The target was a CdiI immunity protein domain-containing protein from Pseudomonas.

Target sequence: MLMHPYLNVSYNPSLGHFLGGFDIYDREESLGVELSEYDPECPSDREFLISRFIVKRFAALSYRHKFVLFLVLEEALDSDSSIFSEILEHDPMSPSSLPPGWDEMENPRAFFEDVYLKLSEAWVDDLYKASREDFSTW

Starting nanobody, numbered sequentially along the chain: EVQLVESGGGLVQPGGSLTLSCAASGFKLSSYNTAWYRQAPGKKRELVAYIHTEGKGVYMKSVKGRFTISRDNAKNSVYLQMNSLRAEDTAVYYCAAAKRLFGPAYWGQGTLVTVSS

Structure prediction before any mutation:
């Protein structure tokens, strides 16, 4: 059983896990201001956002955790595009919030496609190592 | 009717170059991630490089800087340019096309590359 790297529970990430670095709840004056400098629909700004707040955030994960996280994204990209707009929608019952305007992105799928491309490159050796194992034994 | 056919293998001296081709029939490679794998005698098949549907190439550490993968959707083909070849690159090279990076794939029959003096 693959365990969460920091908690005594099973590792079961969701698509929303990729967005955790952009959660400005109670950080509007710091992280919120920093993120307001970038447009997630602009390819060059997207490259920076992904590198700093996704790739760097997950850099310490083991190859097995990277593989499980990558499969969540891969499966999401095989499904209906509506899940990408839905994951960006504000949930007033949640103590989390994305930067202003992210819920109005014209092509939210393209953001996650760029995440996929970046992680597949950055993690290629780790992902291949995991793919050769029987992960039912994890 | 679905086929992947590799070509371009052969005998080459160390330091030399070869271009491998993977041509698809019966389906559009533009809708698939395409990978090159290789299998040396007595060894397990290993990933070499792959190219996304978006055209970005990704390389294993052993070949990065020496090999280049590319796509030509008009010819329904993917290519592997192999430069600075070494004896350790000797293998049968296989083309594979899949929707998921490490999921179910269509496979070619392979093309032999021999790097020898």
């Amino acid at each position: 059983m693959l365990m969460h790297p920091y908690l005594n529970v099973s590792y079961n990430p969701s698509l929303g896990h990729f967005l955790g670095g952009f959660d400005i709840y109670d950080r509007e004056e710091s992280l919120g201001v920093e993120l307001s400098e970038y447009d997630p629909e602009c390819p060059s700004d997207r490259e920076f956002l992904i590198s700093r707040f996704i790739v760097k955030r997950f850099a310490a994960l083991s190859y097995r955790h990277k593989f499980v996280l990558f499969l969540v994204l891969e499966e999401a990209l095989d499904s209906d595009s509506s899940i990408f707009s839905e994951i960006l929608e504000h949930d007033p019952m949640s103590p989390s919030s994305l930067p202003p305007g992210w819920d109005e992105m014209e092509n939210p799928r393209a953001f996650f496609e760029d995440v996929y491309l970046k992680l597949s490159e950055a993690w290629v050796d780790d992902l291949y190592k995991a793919s050769r194992e029987d992960f039912s034994t994890w | 009717e679905v086929q992947l056919v590799e070509s371009g293998g052969g005998l080459v001296q160390p330091g030399g170059s070869l271009t491998l081709s993977c041509a698809a029939s019966g389906f559009k490679l533009s809708s698939y991630n395409t990978a090159w794998y290789r299998q040396a005698p007595g060894k397990k098949r290993e990933l070499v490089a792959y190219i996304h549907t978006e055209g970005k190439g990704v390389y294993m550490k052993s070949v990065k800087g020496r090999f280049t993968i590319s796509r030509d959707n008009a010819k329904n083909s993917v290519y592997l340019q192999m430069n600075s070849l070494r004896a350790e690159d000797t293998a049968v090279y296989y083309c594979a096309a899949a929707k998921r990076l490490f999921g179910p794939a269509y496979w070619g029959q392979g093309t032999l590359v021999t790097v020898s003096s």

Every structure and binding effect described here was computed, not measured.

Round 1 made the substitution R100->K in the binder's CDR3, and relative to the starting design the variant was predicted to bind about the same. The arginine had rested against target E74 and E75 and formed a salt bridge with D78. The lysine lay against E74 and D78 and paired with both E75 and D78, while binder K56 lost its salt bridge to target E121. Either positive side chain seemed to suit this acidic stretch of helix. The starting design remained the incumbent.

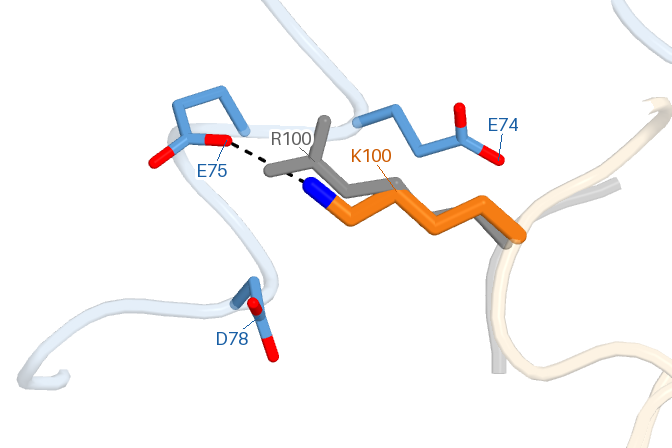
R100->K beside target E74, E75 and D78, with the old side chain in gray, the new one in orange and target residues in blue. In every panel, a dashed line is a polar contact in that particular model; the description keeps to bonds found in a majority of the models.

Taken alone, the CDR3 substitution L101->M in round 2 was expected to give tighter binding than the incumbent. Both residues sat against target F70 and made a backbone hydrogen bond to E74. Elsewhere, binder K61 gained a backbone hydrogen bond to target D125. The flexible, unbranched methionine may have fitted the aromatic ring more comfortably, although the unchanged contacts at position 101 did not show why it did better. M101 was carried forward.

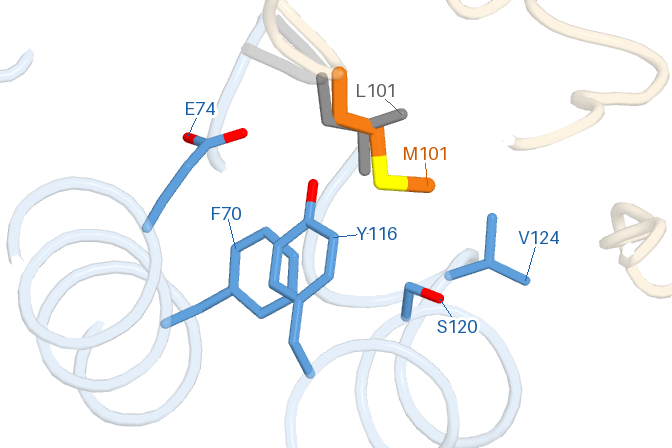
L101->M among target F70, E74, Y116, S120 and V124.

With F102->V in CDR3, tried in round 3, predicted binding suffered badly. The phenylalanine had lain across target L127, Y128 and S131, all helical residues. The variant could not be placed reliably on the target, so its contacts were unknown. Valine was plausibly too short to cover the surface that the ring had covered, and F102 stayed.

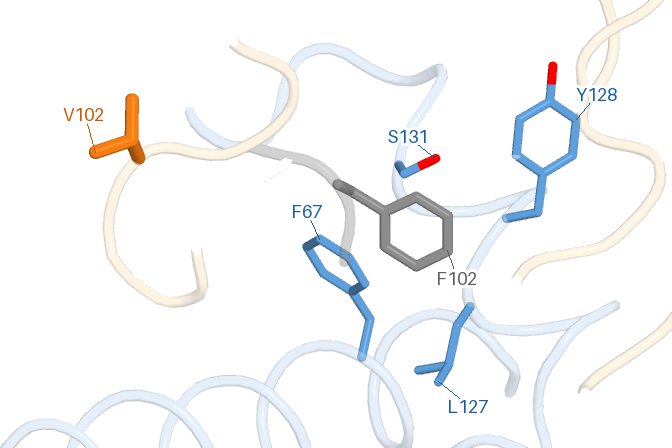
F102->V overlaid on the earlier design's pose, with target F67, L127, Y128 and S131.

Introduced into the binder's CDR2 in round 4, Y50->W was an improvement for modelled binding. In the incumbent the tyrosine only grazed target Y116, and the tryptophan kept no consistent contact with the target. The gains appeared elsewhere: binder E54 settled against target L117, and binder R100 added a salt bridge to target E75. The larger ring may have acted indirectly by supporting the binding loops. W50 joined M101 in the incumbent.

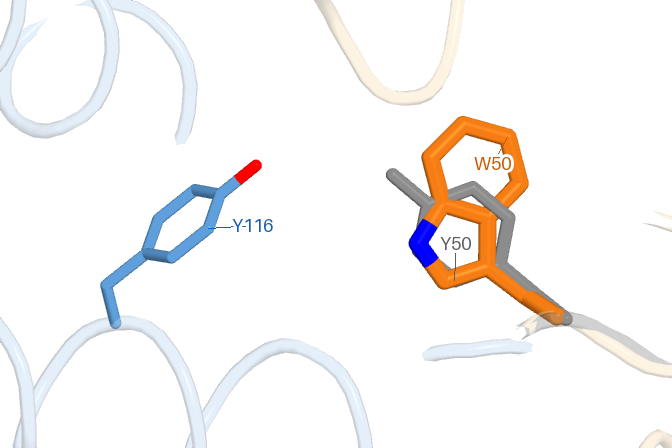
Y50->W near target Y116.

Round 5 combined R100->G and F102->H in CDR3, and relative to the incumbent the pair was predicted to bind far worse. R100 had formed salt bridges with target E75 and D78, and F102 had touched target F67, L127, Y128 and S131. No trustworthy bound arrangement emerged for the variant. Glycine offers no charge and loosens a loop, while histidine is smaller and more polar than phenylalanine, so either could have contributed. Neither was kept.

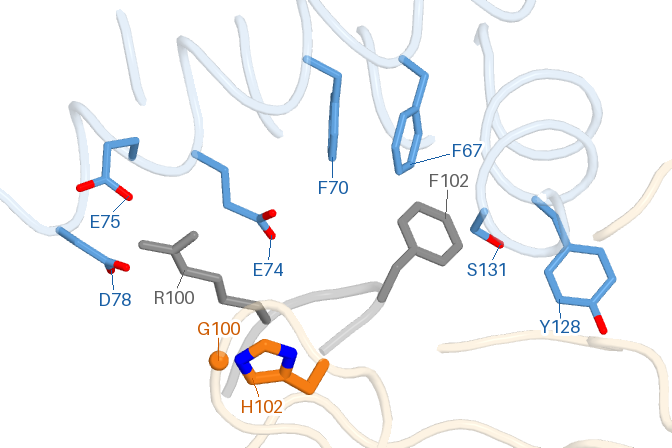
R100->G and F102->H overlaid on the earlier design's pose, with target F67, F70, E74, E75, D78, Y128 and S131.

On its own, V58->M in CDR2, the substitution of round 6, was expected to bind the target much less tightly than the incumbent. The valine had nestled against target S120, E121 and V124, whereas the methionine left V124 and reached L117. Binder H52 lost its contact with target Y116 and its hydrogen bond to S120, and binder E54 came off target L117. Some new contacts formed elsewhere, but binder R100 also came near the like-charged target R109. The longer side chain probably unsettled its CDR2 neighbours, and V58 was retained.

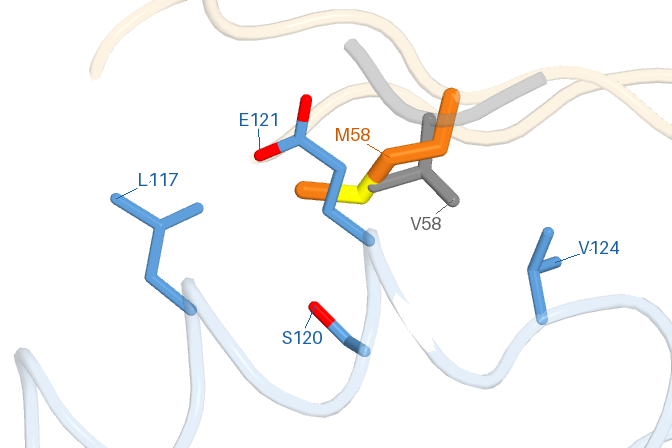
V58->M with target L117, S120, E121 and V124.

When round 7 paired E54->V in CDR2 with G103->A in CDR3, computed binding improved. Position 54 touched target L117 before and after, position 103 had no lasting target contact in either form, and binder F102 gained a contact with target V124. Valine is a more natural partner for leucine than a charged glutamate is, and alanine may have stiffened CDR3, but the two effects could not be separated. Both substitutions entered the incumbent.

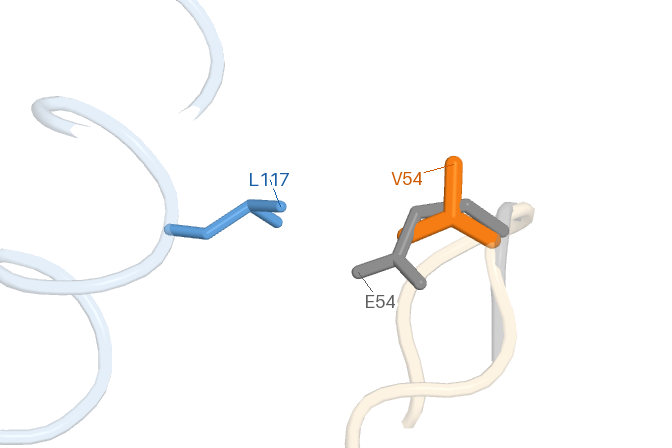
E54->V next to target L117.

Introduced together into CDR2 in round 8, V54->A and V58->H were a large setback for predicted binding. V54 had leaned on target L117, and V58 on target S120, E121 and V124. The variant's placement was too uncertain to read contacts from. Alanine offered less nonpolar surface, and histidine put a polar ring where a compact side chain had fitted, either of which might have hurt. The incumbent kept both valines.

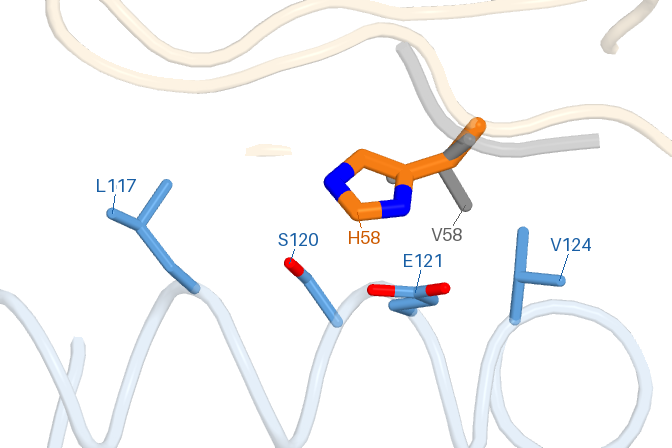
V58->H with target L117, S120, E121 and V124.

Round 9 tried R100->K with M101->W in CDR3, and relative to the incumbent the variant was modelled as binding worse. The lysine preserved the salt bridges to target E75 and D78. The tryptophan kept the methionine's contacts, spread onto target E74, Y116 and V124, and hydrogen-bonded to Y116. However, binder Y37 lost target Y128, and binder F102 exchanged target V124 for F67. The bulky ring may have gained its contacts at the expense of the surrounding fit. The pair was dropped.

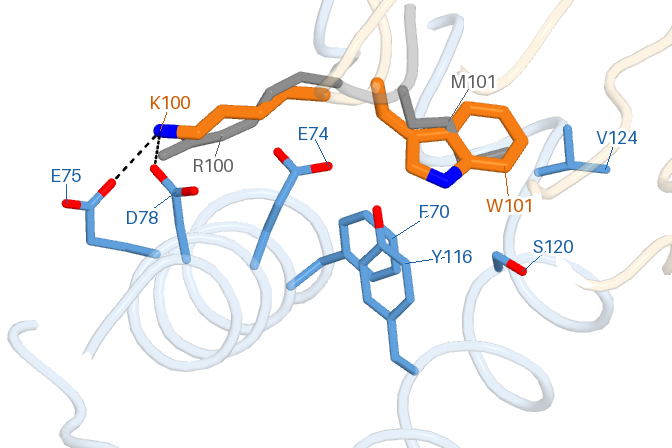
R100->K and M101->W among target F70, E74, E75, D78, Y116, S120 and V124.

Taken together, the CDR2 substitutions V58->M and Y59->L in round 10 were expected to hold the target less tightly than the incumbent. Methionine again gave up target V124 while staying on S120 and E121, and position 59 only brushed the target with either residue. Binder H52 gained packing against target S120, but binder K56 lost its hold on target L117 and E121, salt bridge included. This resembled the disturbance of CDR2 in round 6, though L59 may have played a part. Neither substitution was adopted.

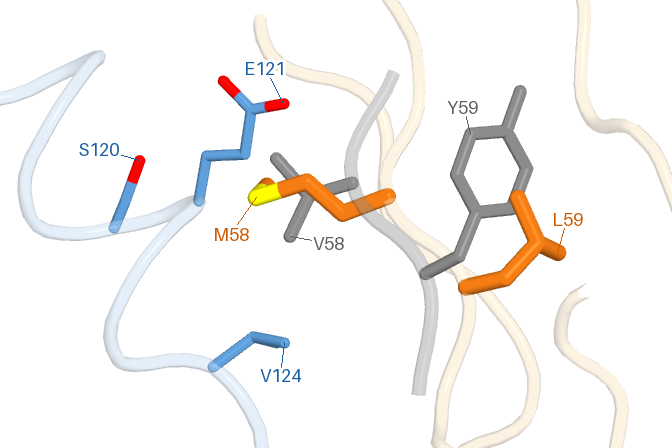
V58->M and Y59->L beside target S120, E121 and V124.

As for V58->S in round 11, modelled binding suffered heavily. The serine still touched target V124 and replaced the valine's packing against S120 and E121 with hydrogen bonds to their backbone. Binder K56 lost its contact and salt bridge with target E121, and binder F102 slipped off target V124. The new hydrogen bonds apparently did not repay the lost nonpolar fit. With both longer and smaller residues faring poorly, the site seemed to favor valine's size and shape, and V58 stayed.

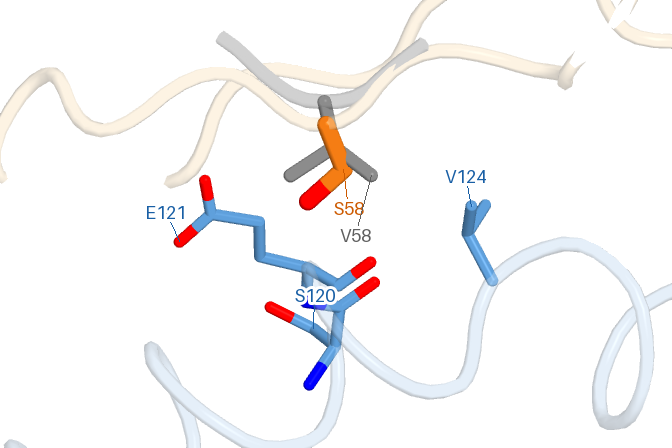
V58->S beside target S120, E121 and V124.

Introduced by itself into the incumbent in round 12, R100->K was a roughly neutral change for predicted binding. Like the arginine, the lysine touched target E74 and formed salt bridges with E75 and D78, and it also lay against D78. Charge again seemed to matter more than which residue supplied it. Because the incumbent was the same as in round 9, this pointed to W101 as the likely cause of that setback. R100 was left in place.

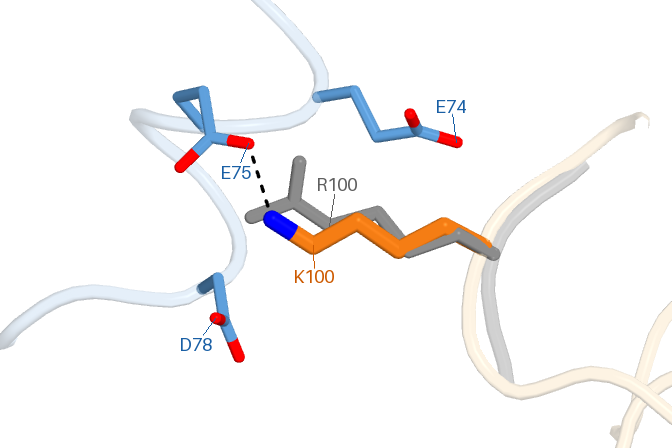
R100->K with target E74, E75 and D78.

Round 13 joined H52->Q in CDR2 to M101->W in CDR3, and relative to the incumbent the result was predicted to bind far worse. The glutamine kept the histidine's contact with target Y116 and its hydrogen bond to S120, but no longer reached L117. The tryptophan added target L127 to the methionine's contacts. Binder V54 and K56 also left target L117, binder Y37 left target Y128, and binder K44 approached the like-charged target R132. Uncovering L117 was plausibly costly, though the share of each substitution was unclear. Both were discarded.

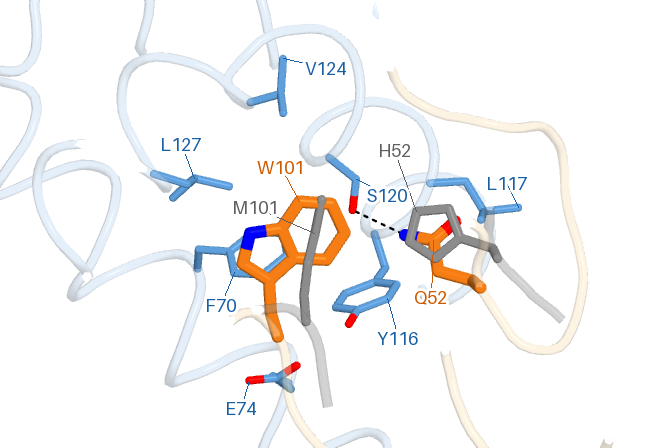
H52->Q and M101->W among target F70, E74, Y116, L117, S120, V124 and L127.

Taken alone, the M101->K variant of round 14 was expected to bind much less tightly than the incumbent. The lysine reproduced the methionine's contacts with target F70 and S120 and the backbone hydrogen bond to E74. Elsewhere, binder H52 lost its hydrogen bond to target S120, binder F102 lost target V124, and binder K44 drew close to target R132. A charge next to the F70 ring may have been costly to strip of water, a penalty that the similarly shaped methionine avoided. M101 was retained.

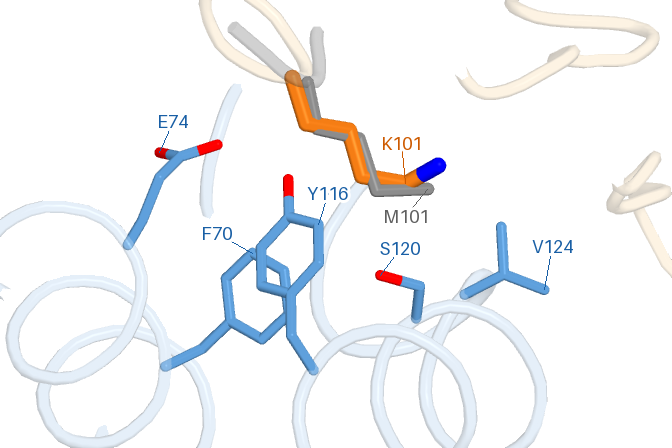
M101->K among target F70, E74, Y116, S120 and V124.

With K99->R in CDR3, tried in round 15, computed binding was essentially unaffected. Neither residue made a persistent contact with the target, so exchanging one positive side chain for another presumably left the interface much as it was. The incumbent kept K99.

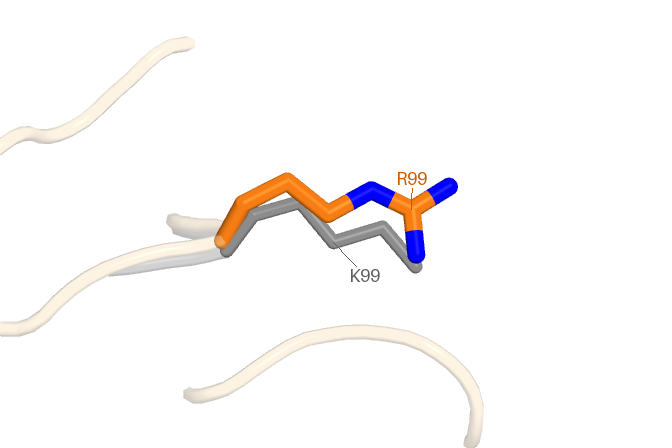
K99->R, with no target residue near enough to be drawn.

Introduced together in round 16, V54->W in CDR2 and F102->L in CDR3 were a major setback for modelled binding. The tryptophan kept target L117 and extended to E113 and Y116. The leucine held target L127, Y128 and S131 but missed V124. Binder H52 gained packing against target S120, while binder Y37 lost target Y128 and binder K56 no longer lay against target L117 and E121. Losing the aromatic ring fitted the pattern of round 3, but crowding by W54 could also have contributed. The incumbent stood.

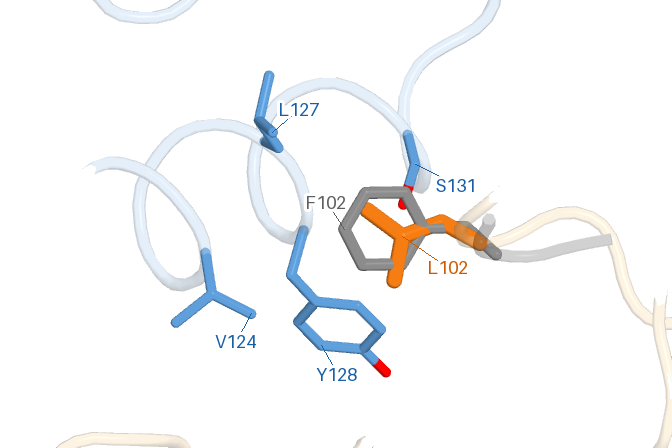
F102->L with target V124, L127, Y128 and S131.

The best design overall was the one from round 7. It carried Y50->W, E54->V, L101->M and G103->A, and it was predicted to bind far better than the start, with a confidently modelled interface.

Final sequence: EVQLVESGGGLVQPGGSLTLSCAASGFKLSSYNTAWYRQAPGKKRELVAWIHTVGKGVYMKSVKGRFTISRDNAKNSVYLQMNSLRAEDTAVYYCAAAKRMFAPAYWGQGTLVTVSS

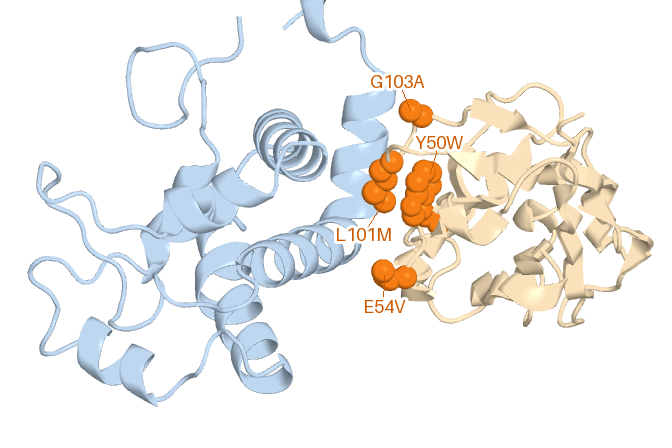
The whole final complex, with the target in pale blue, the binder in pale orange and the side chains that differ from the start as orange spheres.

The predictions favored a binder that met this target's helices with well-fitted nonpolar side chains flanked by positive charges. In CDR3, that meant arginine or lysine at 100 for target E75 and D78, methionine at 101 against target F70, and phenylalanine at 102 across target V124, L127, Y128 and S131. In CDR2, the favored design gathered H52, V54 and K56 around target L117, with H52 hydrogen-bonded to target S120 and K56 paired with target E121, and it set a compact valine at 58 against target S120, E121 and V124. Tryptophan at 50 helped without steady contact, whereas V54 and A103 were supported only as a pair. Binder framework residues Y37, R45, L47, M60 and K61 completed the interface around target D125, Y128 and R132, but were never varied.

The predictions argued against methionine or serine at binder position 58, lysine and probably tryptophan at 101, and valine at 102. Other replacements of V58 and F102 also fared poorly, though only tested in combination. Extra contacts from a larger side chain were a poor guide to predicted binding when neighbouring residues lost theirs.